# An antibody Fv against the helices of non-histone chromosomal protein 6

How does an antibody grip a surface where oily side chains lie among acids and bases? This largely helical site on fungal non-histone chromosomal protein 6 poses that problem: covering nonpolar groups is favorable, but taking water from nearby charges is costly unless they gain partners.

Target: MAKADTKTKSSTSTQKRTTKAKKDPDAPKRPLSAYMFFSQDQRERVKNANPEAGFGEVGRLLGAKWKEMSEAEKKPYNDMANRDKARAEAEKAAYNKRR

Starting Fv: VH: EVQLVESGGGLVQPGGSLKLSCAASGFDFSSFTMNWVRQAPGKGLEWVARIEKLLNTYDTYYADSVKDRFTISRDDSKNTAYLQMNNLKTEDTAVYYCARGFLRFLFEGDYWGQGTLVTVSS VL: QTVVTQEPSLTVSPGGTVTLTCGSSTGAVTNGNGPNWVQQKPGQAPRGLIGSHQYKNSGTPARFSGSLLGGKAALTLSGVQPEDEAEYYCLLYHSSLLVFGGGTKLTVL

The two are predicted to dock like this:
């Protein structure tokens, strides 16, 4: 019965390294950060307020706005990120154990 | 302890007006969106209106059924959202709930009030 | 004029598994529609179960999960309990508007 645990973990890890998560439709999506939730929430407004700004300048404006926000203003985005991290960890554990 | 409490419901004749309030506590009110959702007796839920948070410049959105008759507003200094209802019709009879949201354009609805009844009847 | 369609009623035995679906007249439901699931028990205010991005709200039991399935939003209950007997509404975003489905009455027998 050999070291099925050891070789299974090693060979599973090796095979998972060769498989890209974005190509596997069953692979869990990566967690979003607080800044990513903020960016999703604010990108259109920043673009509308700066109609001639390109993609890079919109990103710079979003980053600057995020940096000046208070911890209280950031907290709801942090809470969303924490919930998404918990979701991602649970789905990853389930995905890794489907065998 | 997020809490939302609606008030201002009552009996009104068709063509009349009412203003509902949603008093919020337990969170940073200016950082969240607010929605009104109604439920006619024996019927399902109907979204009525949304007002954005300060960060999204308080933009407002309305269901077609109430557009130009209802106005959603908020006073962040009082932690309160409002629904001004004008030219009321019998089909506006419903329990009106407020519900909290967060992301732009999305409902979320993680906390709801207990509702306030509006009856429009001659 | 968007119509959001749910099964009018479903029945499940205690301990069973049931999936409620939520379709849109405008096409396949995606995460861009921000599917939400709301529970309402008789005589009570609605309670949000699952928010956009399939996140469980605070207090939502582990047996509830949201997903996208076959072009529809889906709410799956695994290990249904008697207290899950309720009406379940889905809510979709379409072009600045939010539209509720007609609700699914879940009976637990």
């Amino acid at each position: 019965m050999a070291k099925a645990d050891t070789k299974t973990k090693s060979s599973t890890s090796t095979q998972k390294r060769t498989t890209k998560a974005k190509k596997d439709p069953d692979a869990p999506k990566r967690p979003l950060s607080a800044y990513m939730f903020f960016s999703q929430d604010q990108r259109e407004r920043v673009k509308n307020a700066n109609p001639e700004a390109g993609f890079g300048e919109v990103g710079r404006l979003l980053g600057a706005k995020w940096k000046e926000m208070s911890e209280a203003e950031k907290k709801p985005y942090n809470d969303m990120a924490n919930r998404d991290k918990a979701r991602a960890e649970a789905e990853k554990a389930a995905y890794n154990k489907r065998r | 302890e997020v809490q939302l409490v609606e008030s201002g419901g009552g009996l009104v004749q068709p063509g009349g007006s009412l203003k509902l309030s949603c008093a919020a506590s337990g969170f940073d009110f200016s950082s969240f969106t607010m929605n009104w959702v109604r439920q006619a007796p024996g019927k399902g839920l109907e979204w009525v209106a949304r007002i954005e948070k300060l960060l999204n410049t308080y933009d407002t959105y309305y269901a077609d059924s109430v557009k130009d008759r209802f106005t959603i507003s908020r006073d962040d200094s009082k932690n309160t959202a409002y629904l001004q209802m004008n030219n009321l019709k019998t089909e506006d009879t419903a329990v009106y709930y407020c519900a909290r949201g967060f992301l732009r354009f999305l409902f979320e609805g993680d906390y709801w009030g207990q509702g306030t009844l509006v009856t429009v009847s001659s | 004029q968007t119509v959001v369609t749910q099964e009018p009623s479903l029945t499940v035995s205690p301990g069973g598994t049931v999936t409620l679906t939520c379709g849109s007249s405008t096409g396949a439901v995606t995460n861009g529609n921000g599917p939400n699931w709301v529970q309402q028990k008789p005589g009570q205010a609605p309670r949000g179960l699952i928010g956009s991005h399939q996140y469980k709200n605070s207090g939502t039991p582990a047996r509830f999960s949201g997903s996208l399935l076959g072009g529809k939003a889906a709410l799956t209950l695994s290990g249904v309990q008697p207290e899950d007997e309720a009406e379940y509404y889905c809510l979709l975003y379409h072009s600045s508007l939010l539209v509720f489905g007609g609700g699914t009455k879940l009976t637990v027998l």

Every verdict on binding is a prediction drawn from a modeled interface, so structures and outcomes are computed, not measured. Binder residues are marked VH or VL and numbered sequentially along each chain. Each design modifies the incumbent, the best design so far, and is compared with it. Changes are dropped unless described as kept.

## The CDR-H2 and CDR-H1 loops

Q: What does VH D59K, in CDR-H2, do?

A: Predicted affinity is far lower. VH D59 forms a salt bridge with target R45, and lysine would replace that attraction with repulsion. This explanation is an inference, since the design has no reliable modeled pose.

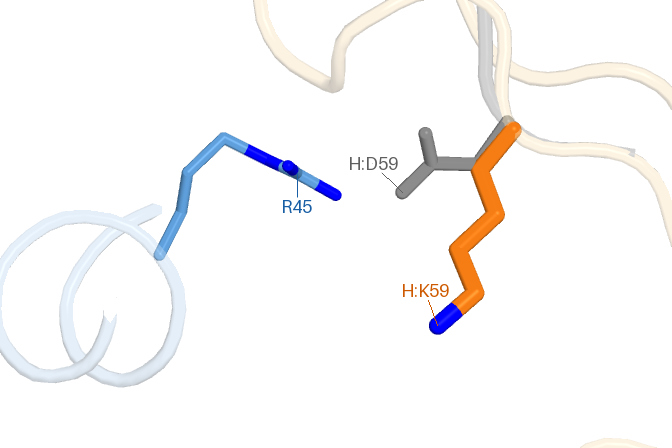
VH D59K overlaid on the earlier pose, with the old side chain gray, the new one orange and target R45 blue. The close-ups each come from a single predicted structure, whose polar contacts are dashed; only those that persist from model to model count as bonds in the text.

Q: How does VH D59Y fare?

A: It underperforms badly in silico and yields no trustworthy complex. Tyrosine adds no positive charge, yet it also cannot form the salt bridge to target R45. Losing the acid plausibly explains both results.

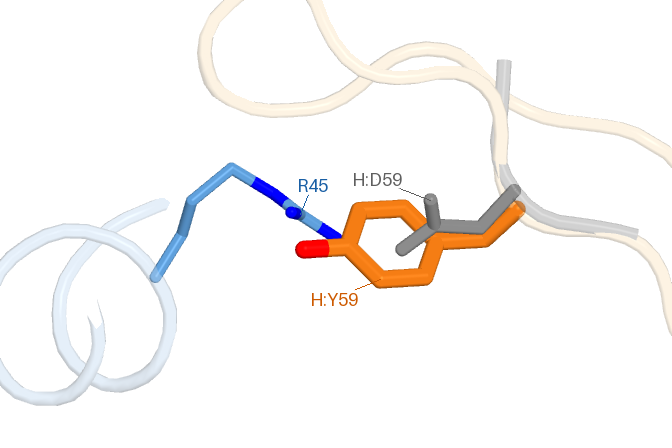
VH D59Y overlaid on the earlier pose, beside target R45.

Q: What follows from VH S31L, in CDR-H1?

A: The change is expected to help and is kept. Serine only grazes target E73 and P76, whereas leucine rests against both. Its longer nonpolar side chain probably covers the proline ring and the carbon stem of the glutamate.

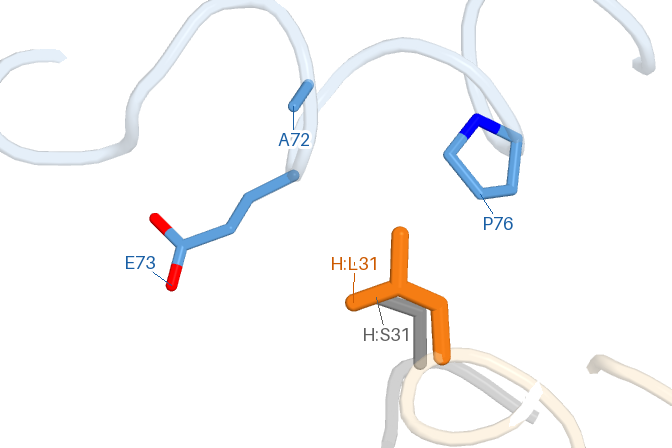
VH S31L with target A72, E73 and P76.

Q: What is the effect of VH N56D, in CDR-H2?

A: It is expected to hurt greatly, and the pose becomes uncertain. VH N56 hydrogen-bonds to target Q42 and R45, with a backbone bond and packing also holding the arginine. An acid might seem suited to that neighbor, but aspartate lacks the amide's hydrogen-bond donor and may be repelled by target D41.

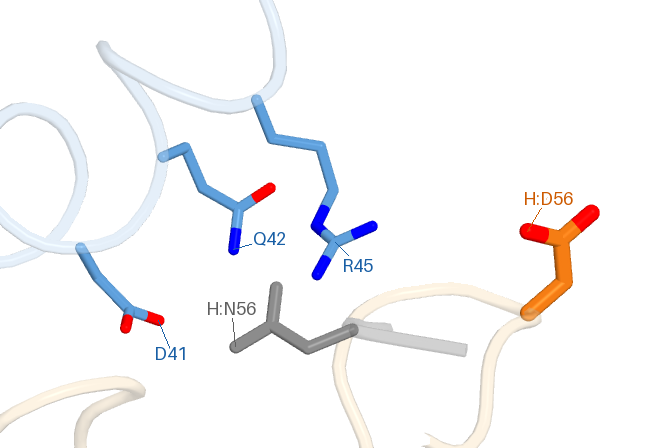
VH N56D on the earlier pose, with target D41, Q42 and R45.

Q: And the neighboring change, VH L55F?

A: Predicted affinity falls sharply. The leucine lies against target Q42, and a larger, rigid ring may not fit the same space. Without a dependable pose for this design, crowding remains a guess.

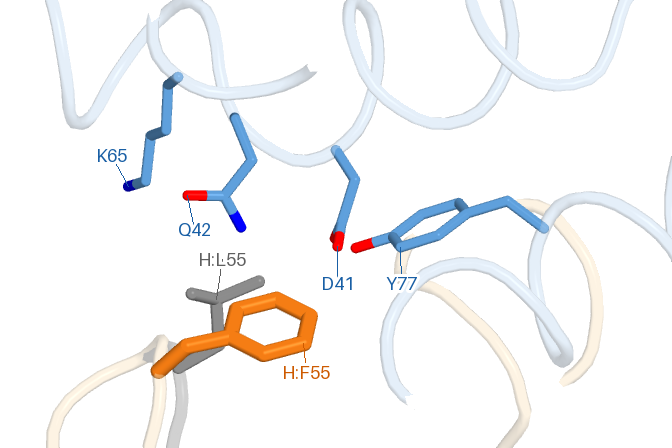
VH L55F on the earlier pose, among target D41, Q42, K65 and Y77.

## CDR-L2 and the VH loops

Q: What happens when VH N56Q accompanies VL Q54E, in CDR-L2?

A: The pair strongly underperforms in silico, with no settled pose. VL Q54 has no consistent target contact, while VH N56 bonds to target Q42 and R45. The longer glutamine may misplace its amide, although the added VL acid could also contribute.

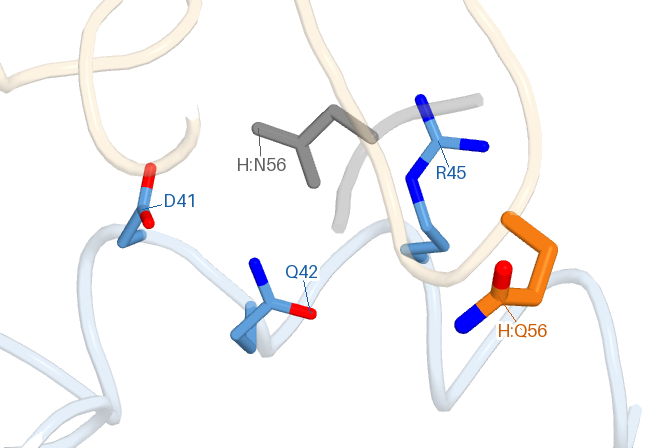
VH N56Q on the earlier pose, near target D41, Q42 and R45.

Q: Suppose VH N56Q comes with VL Y55D, also in CDR-L2?

A: Predicted affinity is again much lower, and the complex cannot be modeled reliably. Besides altering the amide that bonds to target Q42 and R45, this design puts an acid where tyrosine lay against target D84. Repulsion is plausible, but neither change is tested alone.

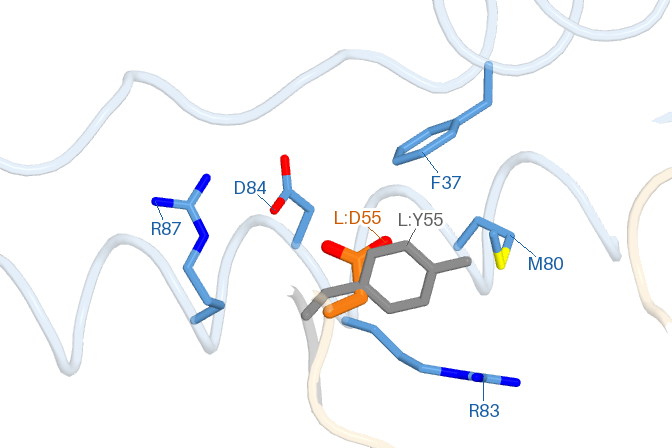
VL Y55D on the earlier pose, with target F37, M80, R83 and D84.

Q: How does VL K56P, in the same loop, compare?

A: It outperforms the incumbent in silico and is kept. Lysine only brushes target R83, proline makes no steady contact in this model, and VH F105 loses its packing against target Q40. The contacts therefore do not explain the gain. Proline may stiffen the loop, or removing a positive charge near the arginine may help.

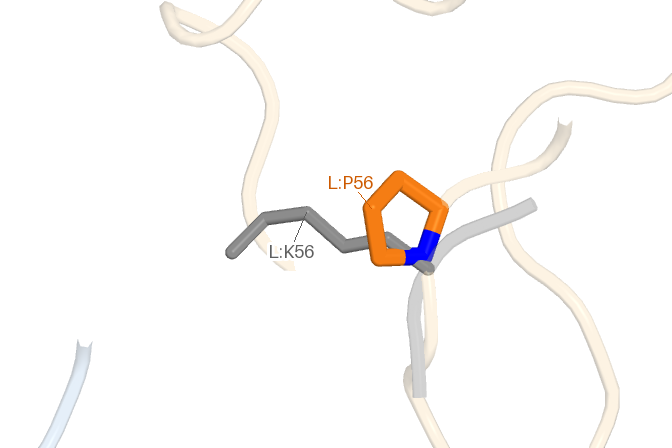
VL K56P, with no target residue close enough to draw.

Q: What comes of adding a hydroxyl through VH F102Y, in CDR-H3?

A: It is expected to hurt considerably. Phenylalanine sits against target P76, Y77 and M80. Tyrosine leaves target Y77 and hydrogen-bonds to target D79 and R83, while VH K53 and VH L103 pick up contacts with target Y77. The new bonds may not repay the cost of drying the hydroxyl and repositioning the ring. Extra contacts need not mean higher predicted affinity.

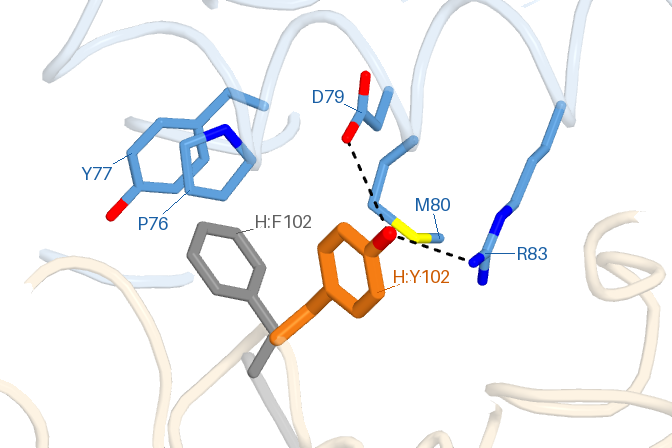
VH F102Y with target P76, Y77, D79, M80 and R83.

## Around target Q42 and P76

Q: How does CDR-H2 respond to VH L55H?

A: Predicted affinity is far lower, and no convincing pose emerges. Histidine replaces the leucine against target Q42 with a flat, polar ring. Together with the phenylalanine result, this suggests that the position prefers an aliphatic shape.

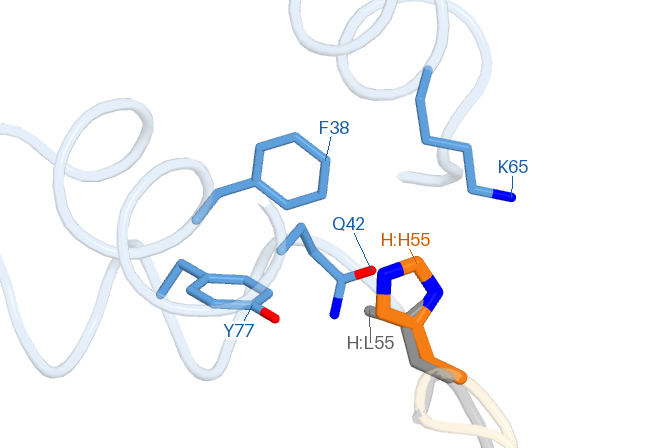
VH L55H on the earlier pose, among target F38, Q42, K65 and Y77.

Q: What about VH L31K, in CDR-H1?

A: This design underperforms severely in silico and has no reliable pose. Lysine could in principle pair with target E73, but it gives up leucine's fit against target E73 and P76. Nonpolar coverage seems to matter more here than opposite charge.

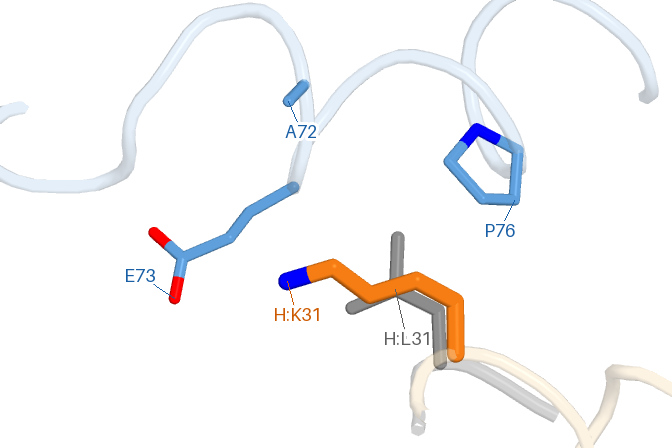
VH L31K on the earlier pose, beside target A72, E73 and P76.

Q: What do VH L55W in CDR-H2 and VH R104L in CDR-H3 do together?

A: They are expected to hurt greatly, and the pose is unresolved. Tryptophan brings bulk where leucine meets target Q42. VH R104 makes a backbone hydrogen bond to target D41 and a salt bridge with target E44, and leucine cannot keep that bridge. Either change could be responsible.

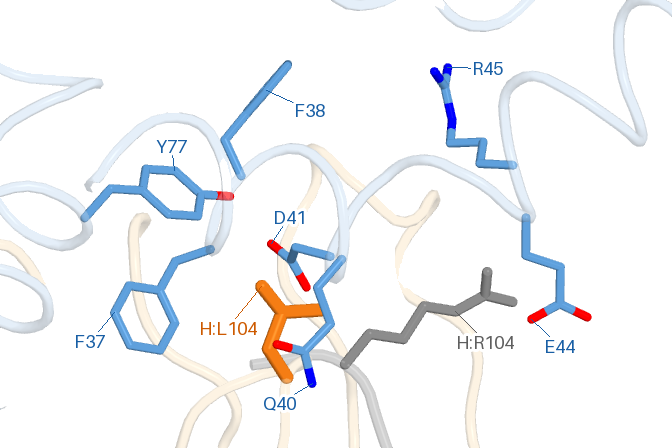
VH R104L on the earlier pose, near target Q40, D41, E44 and R45.

Q: And VH L31V combined with VH L55Y?

A: Predicted affinity drops steeply, with no dependable complex. Valine may be too short to cover target E73 and P76, while tyrosine puts another ring beside target Q42. The result fits the pattern at VH position 55 but says little about valine alone.

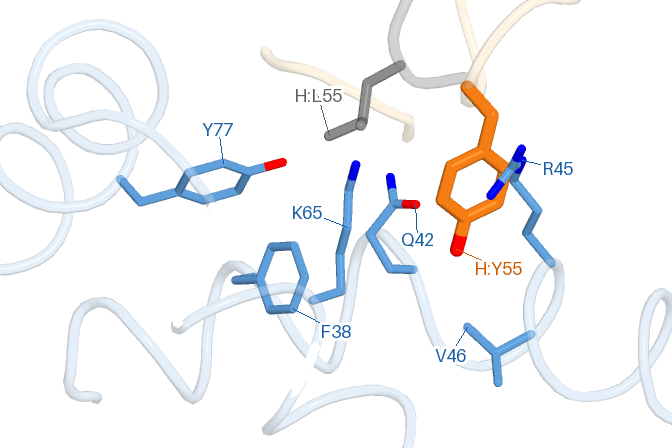
VH L55Y on the earlier pose, near target F38, Q42, K65 and Y77.

## Across CDR-L2, CDR-H2 and CDR-H3

Q: What does VL Y55W do in CDR-L2?

A: It underperforms by a wide margin in silico. In the incumbent, tyrosine only skims target M80 and R83. Tryptophan instead lies against target Q42 and R45 in a shifted pose, suggesting that the larger ring is poorly accommodated in the original arrangement.

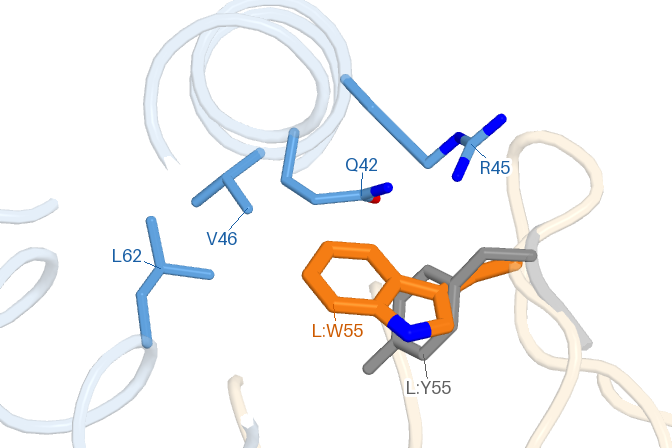
VL Y55W with the old binder laid onto the new pose, near target Q42, R45, V46 and L62.

Q: Where does VH N56V, in CDR-H2, leave the design?

A: Its predicted affinity is much lower and its pose uncertain. The incumbent's asparagine hydrogen-bonds to target Q42, which valine's side chain cannot do. All the replacements tried here are consistent with a need for a short, neutral amide.

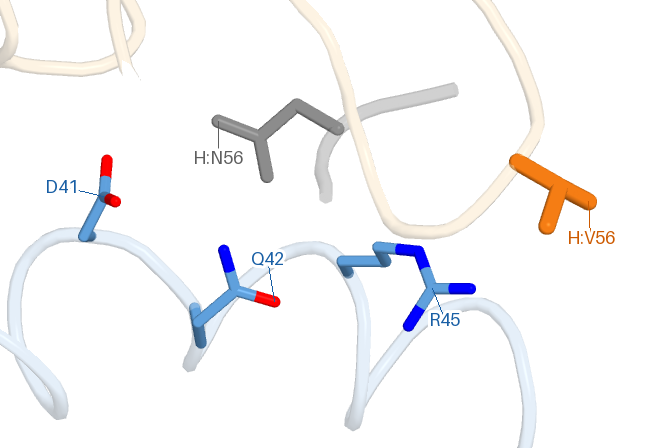
VH N56V on the earlier pose, with target D41, Q42 and R45.

Q: What results from VH F105Y, in CDR-H3?

A: Predicted affinity is essentially unchanged, so the incumbent stays. Phenylalanine leans on target E44, whereas tyrosine has no persistent contact. That packing apparently contributes little.

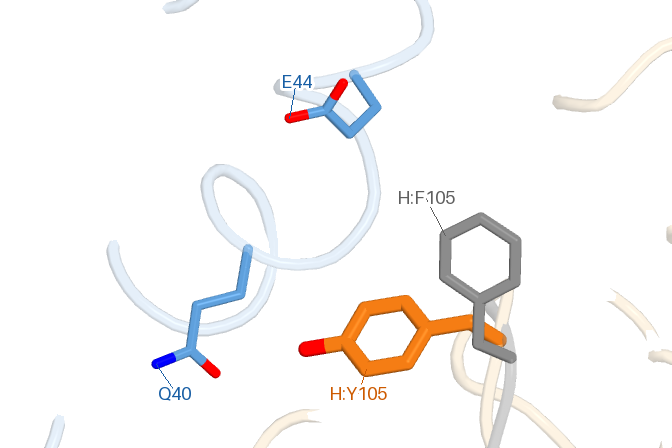
VH F105Y with target Q40 and E44.

Q: How do VH F102L and VH L103G, both in CDR-H3, fare together?

A: The pair far outperforms the incumbent in silico, and both changes are kept. Of phenylalanine's contacts with target P76, Y77 and M80, VH L102 retains only the first. VH L103 lay against target D41 and M80, while glycine merely grazes the aspartate.

The pose also shifts. VH K53 gains a hydrogen bond to target Y77 and VH F105 meets target Q40, although VH R104 loses its backbone bond to target D41 and VH R100 approaches the like-charged target R83. Smaller side chains and glycine's flexibility may let the loop settle better overall, but neither change can be credited alone.

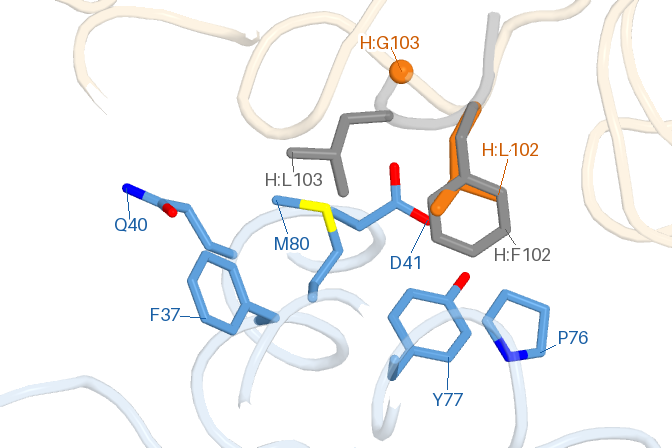
VH F102L and VH L103G with target F37, Q40, D41, P76, Y77 and M80.

Q: What is the effect of VL Y55R, in CDR-L2?

A: It is expected to hurt substantially. Tyrosine now nestles against target F37, M80 and D84. Arginine retains target F37 and D84 but loses the methionine and brings positive charge near target R83. Elsewhere, VH L106 loses target F37 and Y77, VH F107 loses target M80, and VH E52 nears the like-charged target D41. Repulsion and lost packing probably outweigh new contacts from VH N56 to target D41 and from VH L102 to target Y77.

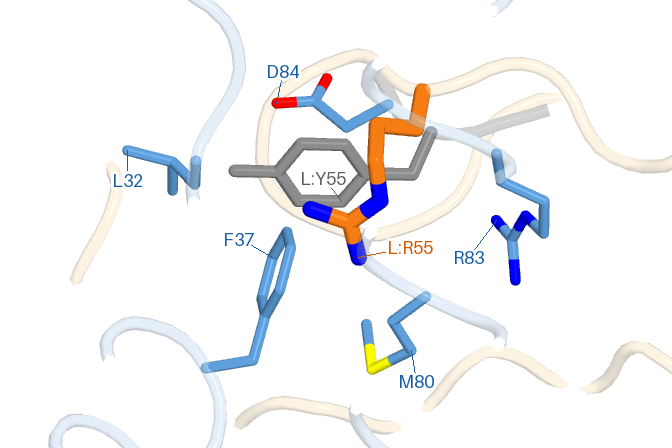
VL Y55R with target L32, F37, M80, R83 and D84.

## The whole interface

The best design carries VH S31L, VH F102L, VH L103G and VL K56P. Its predicted affinity is far higher than that of the starting Fv, and its interface is modeled with confidence.

Best design: VH: EVQLVESGGGLVQPGGSLKLSCAASGFDFSLFTMNWVRQAPGKGLEWVARIEKLLNTYDTYYADSVKDRFTISRDDSKNTAYLQMNNLKTEDTAVYYCARGLGRFLFEGDYWGQGTLVTVSS VL: QTVVTQEPSLTVSPGGTVTLTCGSSTGAVTNGNGPNWVQQKPGQAPRGLIGSHQYPNSGTPARFSGSLLGGKAALTLSGVQPEDEAEYYCLLYHSSLLVFGGGTKLTVL

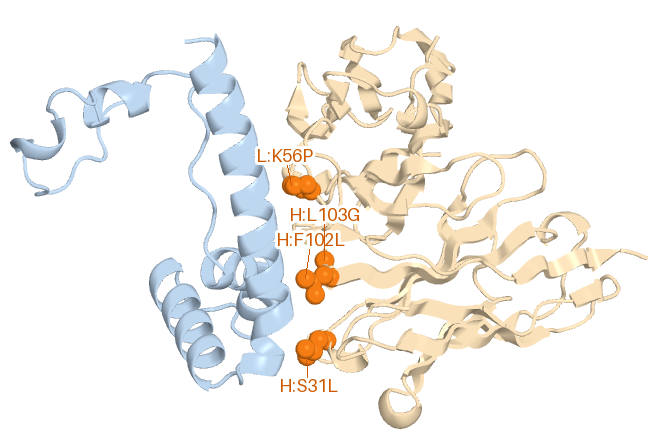
The final complex, with the target pale blue, the binder pale orange and side chains that differ from the start as orange spheres.

The predictions favor precise polar partners in CDR-H2: an acid at VH 59 for target R45 and asparagine at VH 56 for target Q42 and R45, with leucine beside them at VH 55. The model also pairs VH K53 with target D41 and VH D110 with target R83, though neither position is varied.

On the nonpolar surface, they favor leucine at VH 31 over target P76 and tyrosine at VL 55 against target F37 and M80. Leucine and glycine together suit VH 102 and 103, with VH L106 and VH F107 covering the patch formed by target F37, Y77 and M80. Proline suits VL 56, where it ends up against target R87.

The predictions disfavor losing the acid at VH 59, replacing VH N56 or VL Y55, and placing rings at VH 55, lysine at VH 31 or tyrosine at VH 102. On this target, a possible new salt bridge or hydrogen bond appears to be a poor trade for a side chain that already fits.